# Nanobody design against Pseudomonas QslA

The target is the LasR-specific antiactivator QslA domain-containing protein from Pseudomonas.

Target sequence: MSRRGVCRLAAHDEHPGVEINLPARQQAAFDLGANCAQAWLETPNPGWLWAGMLAERDLLRSEAARRAFDIGFLSRLHQRLRSPGDGGRPSG

Starting nanobody, numbered sequentially along the chain: QLQLVESGGGLVQAGGSMRLSCAASGSISKAYMGWHRQAPGKQRELVAAIIGDTEYYDDSVKGRFTISRDNTKNTVYLQMNSLKVEDTAVYYCARIDFSEGYPKYWGQGTQVTVSS

All structures and effects on binding described here are computed predictions, untested by experiment.

## Variant 1: I51F

I51, in the binder's CDR2, rests against N35 and C36 on a target helix. Grafting I51F onto the starting design, the initial template, loosens its predicted grip on the target. The variant has no reliable bound arrangement, so contacts cannot explain the result, and the template keeps I51.

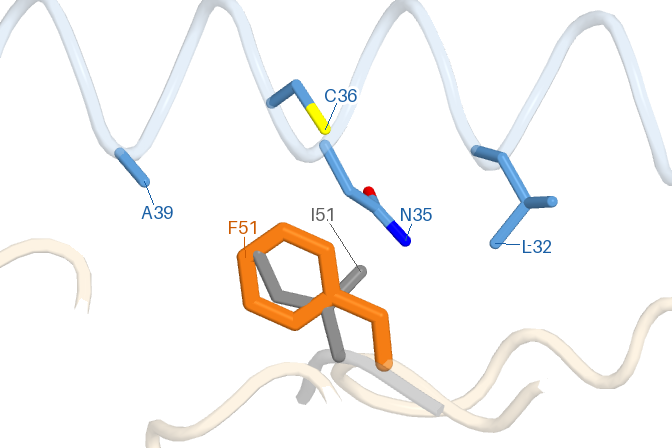
I51F beside target L32, N35, C36 and A39, with the old side chain in gray, the new one in orange and target residues in blue. Here and below, any dashes link polar atoms that lie close in one sampled model; the description keeps to bonds found in a majority of the models.

## Variant 2: Y56K

Y56 in CDR2 lies across target A28, A29, L32 and L60. The Y56K variant shows poorer predicted binding. It cannot be placed on the target with confidence. A flexible, charged lysine is probably a poor substitute for an aromatic ring on this nonpolar patch, and Y56 stays.

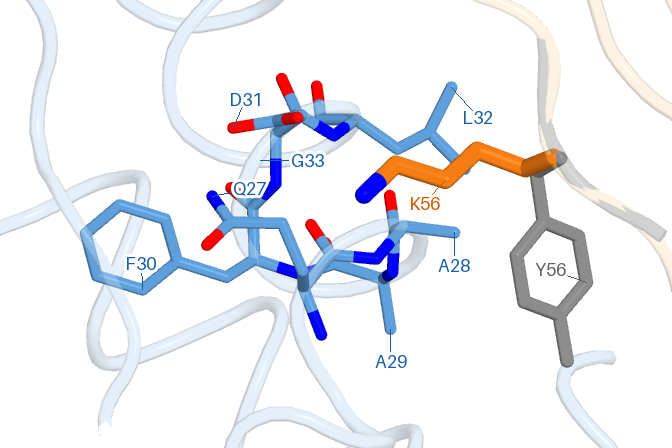
Y56K laid onto the template's pose, with target residues Q27 through G33.

## Variant 3: E100G

E100 in CDR3 has no lasting contact with the target. The E100G variant's modeled binding outperforms the template's. G100 only grazes target W48, which hardly accounts for the gain. Removing a negative charge or letting the loop bend more freely may help. This variant becomes the template.

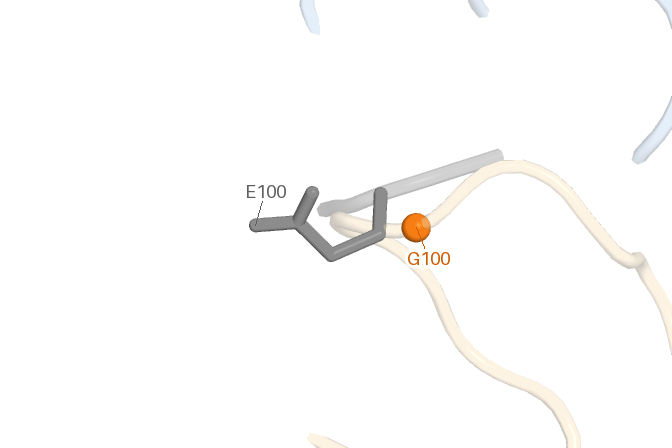
E100G, with no target residue near enough to be drawn.

## Variant 4: D58Q

D58 in CDR2 lies against target R61 and forms a salt bridge with it. With D58Q, the binder is predicted to grip the target worse. No dependable pose emerges. Glutamine can form hydrogen bonds but has no charge to pair with arginine, which is the likely cost. The change is dropped.

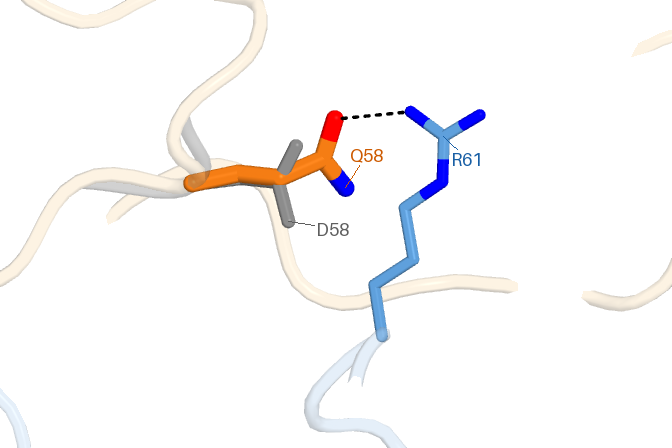
D58Q beside target R61.

## Variant 5: A49I

The methyl side chain of CDR2 residue A49 touches target L32. After A49I, the predicted affinity is much lower. The model finds no convincing placement for this binder. Since binder Y32, T54 and Y56 also gather around target L32, there may be no room for a branched side chain. The template keeps A49.

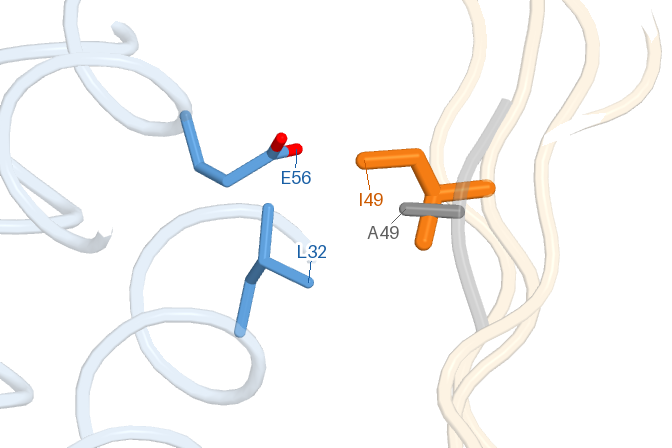
A49I with target L32 and E56.

## Variant 6: I51F

The template now carries E100G, and its I51 still sits against target N35 and C36. In simulations of the complex, the I51F variant is predicted to bind more favorably than the template. F51 keeps both neighbors and adds a backbone hydrogen bond to N35. Binder E45 reaches target R61 and binder T54 reaches target A28, while binder Y32 leaves target C36.

The same change was unfavorable before E100G, so its value appears to depend on the surrounding design, perhaps through how the binder seats itself. F51 joins G100 in the template.

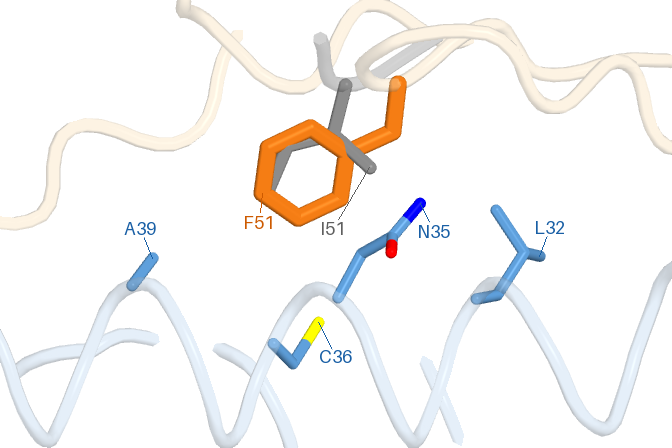
I51F in the E100G background, with target L32, N35, C36 and A39.

## Variant 7: G101I/P103M

In CDR3, G101 makes no persistent target contact, and P103 rests on target G52. Grafting G101I/P103M onto the template greatly loosens its modeled grip. I101 only brushes target N35, and M103 finds no stable partner. The binder shifts, its Y32 leaves target E56, and its H36 loses a hydrogen bond to that same residue.

Replacing both a glycine and a proline plausibly reshapes the loop, but neither change can be blamed individually. Both are dropped.

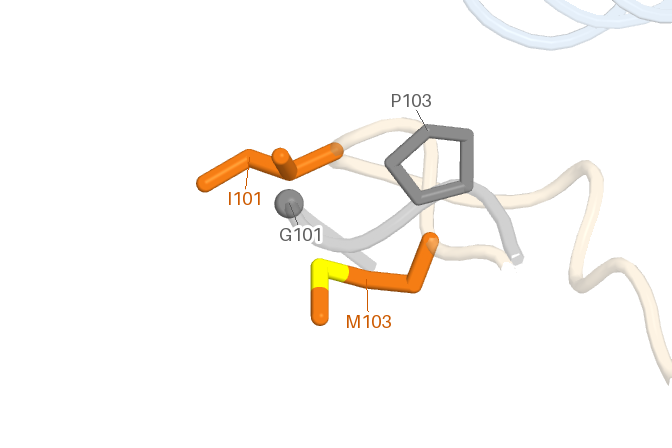
G101I/P103M, with the old binder laid onto the new pose and no target residue near enough to be drawn.

## Variant 8: K104R

K104 in CDR3 forms a salt bridge with target E56. The K104R variant shows poorer computed binding. R104 keeps the bridge, leans on target A55 and hydrogen-bonds to its backbone, but binder F98 loses touch with target M53. Accommodating the larger charged group may cost more in nonpolar packing than it gains locally. K104 stays.

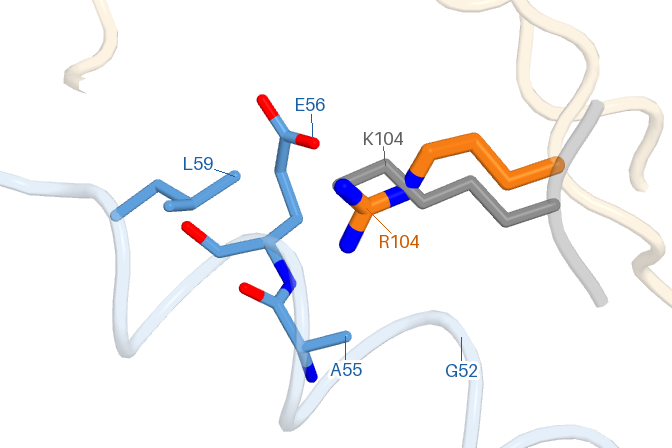
K104R with target G52, A55, E56 and L59.

## Variant 9: I96H

I96 in CDR3 sits against target E56. The I96H variant's predicted binding underperforms the template's. H96 touches target G52 and E56 and hydrogen-bonds to the latter, while binder Y32 and F98 gain contact with target C36 and G52, respectively. However, binder Y32 and H36 lose their hydrogen bonds to E56, and the backbone hydrogen bond between binder L46 and target L59 disappears.

The polar ring seems to rearrange the interface at a net cost, and the template keeps I96.

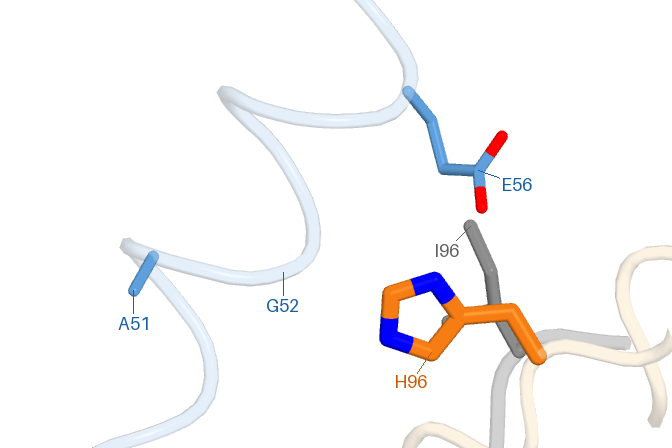
I96H with target A51, G52 and E56.

## Variant 10: Y56D

Binder Y56 covers the nonpolar patch of target A28, A29, L32 and L60. With Y56D, the binder is expected to grip the target far worse. Its bound position is unresolved. Aspartate is probably too short to cover the patch and costly to bury there. Together with Y56K, this suggests that neither charge suits the site, and Y56 is retained.

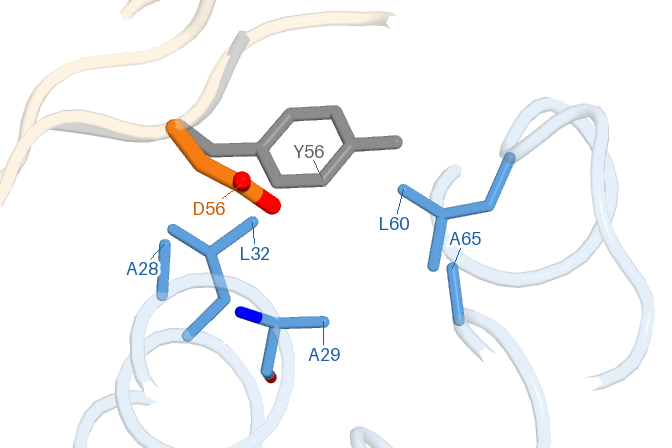
Y56D laid onto the template's pose, with target A28, A29, L32, L60 and A65.

## Variant 11: D58Y

Binder D58 pairs its negative charge with target R61. After D58Y, the computed affinity is much lower. The model yields no trustworthy complex. Like glutamine, tyrosine removes the charge, and its bulk may add a steric penalty. The template keeps the aspartate.

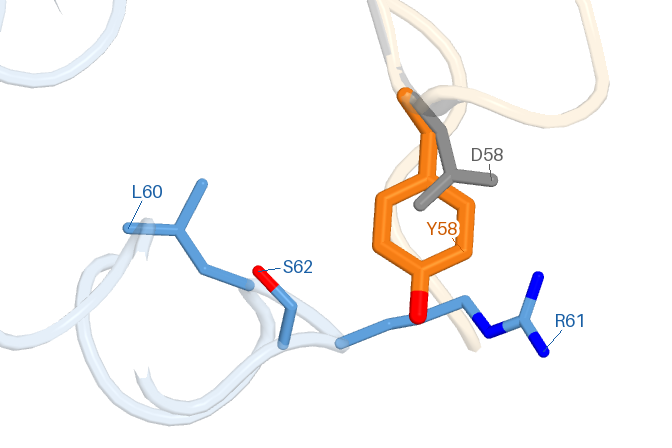
D58Y laid onto the template's pose, with target L60, R61 and S62.

## Variant 12: Y32E

Y32 in the binder's CDR1 touches target L32 and E56 and hydrogen-bonds to E56. In simulations, the Y32E variant is predicted to bind far less favorably than the template. It settles into no clear pose. The change removes an aromatic surface and would put a carboxylate near target E56, so lost packing and charge repulsion are both plausible causes. It is not carried forward.

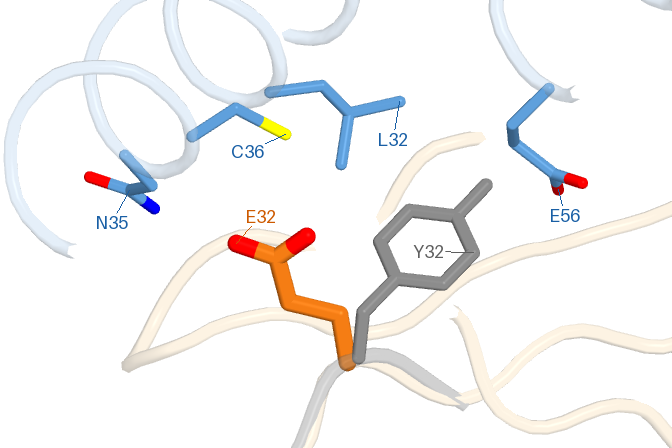
Y32E laid onto the template's pose, with target L32, N35, C36 and E56.

## Variant 13: F51W

Binder F51 contacts target N35 and C36, with a backbone hydrogen bond to N35. Grafting F51W onto the template sharply loosens its predicted grip. W51 still touches both residues and extends to target A39, but the hydrogen bond is gone. The larger ring may hold the binder's backbone away from the helix. F51 stays.

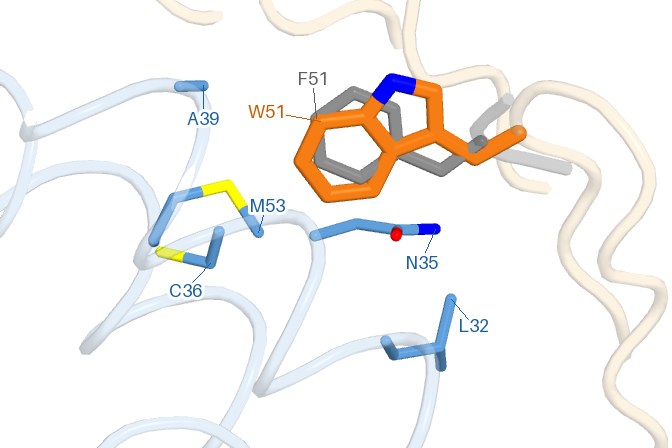
F51W with target L32, N35, C36, A39 and M53.

## Variant 14: P103K/K104R

In CDR3, P103 touches target G52, and K104 forms its salt bridge with target E56. The P103K/K104R variant shows poorer modeled binding. K103 has no consistent target partner, and R104 keeps the bridge. Binder Y102 gains a hydrogen bond to E56 as binder H36 loses its own, and binder L46 separates from target L60.

K104R was unfavorable alone and may be responsible here too, with P103K failing to make up for it. The template is unchanged.

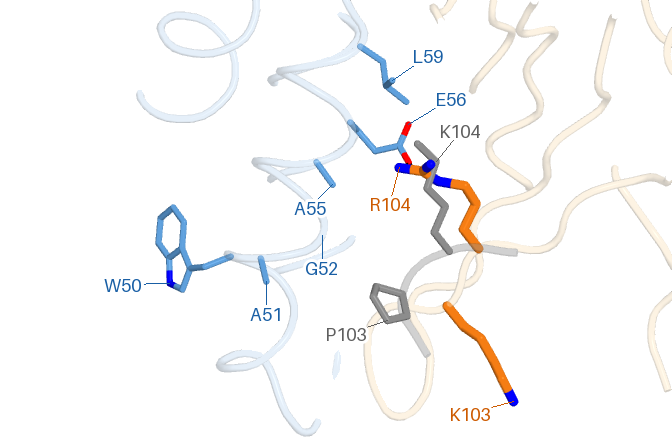
P103K/K104R with target W50, A51, G52, A55, E56 and L59.

## Variant 15: I96V/P103K

Binder I96 and P103 lie against target E56 and G52, respectively. The I96V/P103K variant's predicted binding outperforms the template's. V96 keeps the E56 contact, while K103 makes no sustained contact with the target. Binder Y102 now lies against E56 and hydrogen-bonds to it. Binder Y32 leaves E56 for target C36, and binder H36 loses its E56 hydrogen bond.

Y102 gains its bond in both P103K variants, so lysine in place of proline may reposition it, and the smaller valine may give it room. Neither change is tested alone, so the credit belongs to the pair. The result also suggests that losing the Y32 and H36 hydrogen bonds does not by itself explain the earlier setbacks. Both changes enter the template.

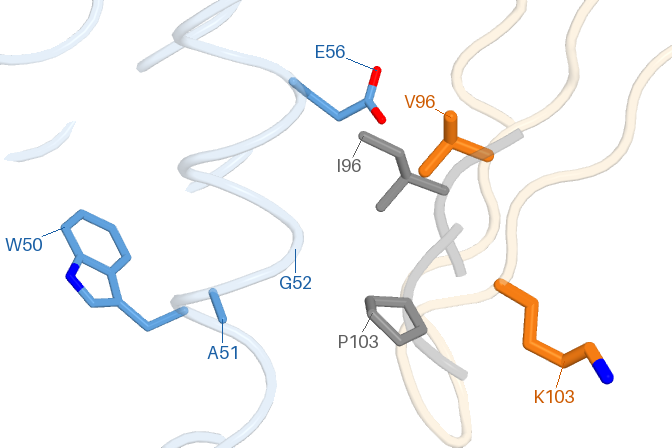
I96V/P103K with target W50, A51, G52 and E56.

## Variant 16: T54L

T54 in CDR2 touches target A28, D31 and L32 and hydrogen-bonds to target N35. With T54L, the binder is expected to grip the target far worse. L54 retains only the D31 contact. Leucine lacks a hydroxyl and is probably too large to sit as closely against this partly polar stretch of helix. The template keeps T54.

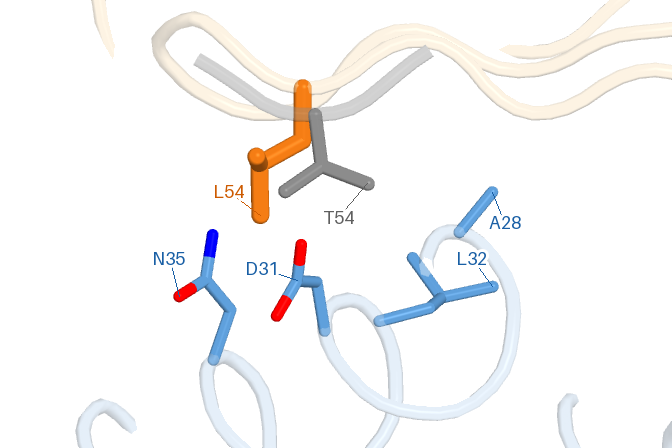
T54L with target A28, D31, L32 and N35.

## The I51F/I96V/E100G/P103K design

The best design overall is variant 15. It is predicted to bind far better than the starting nanobody, with moderate confidence in the modeled interface.

Final sequence: QLQLVESGGGLVQAGGSMRLSCAASGSISKAYMGWHRQAPGKQRELVAAIFGDTEYYDDSVKGRFTISRDNTKNTVYLQMNSLKVEDTAVYYCARVDFSGGYKKYWGQGTQVTVSS

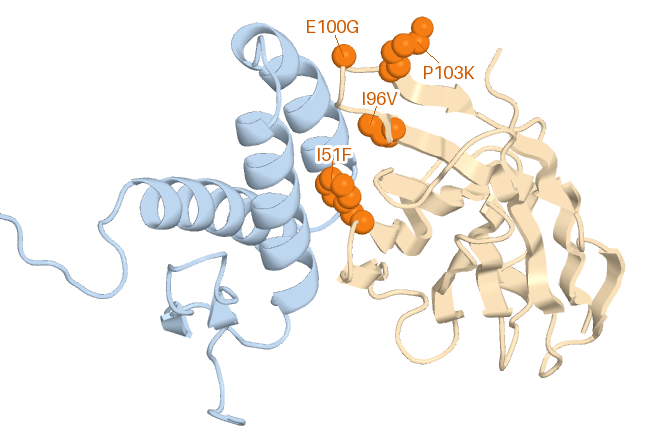
The whole final complex, with the target in pale blue, the binder in pale orange and the side chains that differ from the start as orange spheres.

## What the predictions favor

The predictions favor a closely fitted CDR2. Aromatic Y56 covers target A28, A29, L32 and L60, and small, polar T54 hydrogen-bonds to target N35. Acidic D58 pairs with target R61, as does framework E45 in the final design. Position 49 does better small. Phenylalanine at 51 suits target N35 and C36, though its advantage appears only with G100 present.

In CDR3, F98 supplies an aromatic surface against target C36, A39, L49 and M53, although no variant tests a replacement. Target E56 is met by small, nonpolar V96, a hydrogen bond from Y102 and the positive charge of K104. Glycine is preferred to glutamate at 100, and V96 and K103 are favored as a pair. Elsewhere, aromatic binder Y32 contacts target C36, and nonpolar framework L46 contacts target L59.

The models disfavor charge at binder position 56, loss of the acid at 58, glutamate at 32, and the extra bulk of A49I, F51W or T54L. They also disfavor I96H, K104R and the G101I/P103M pair. New contacts alone are a poor guide on this target, since I96H, K104R and F51W each add some and still lower the predicted affinity.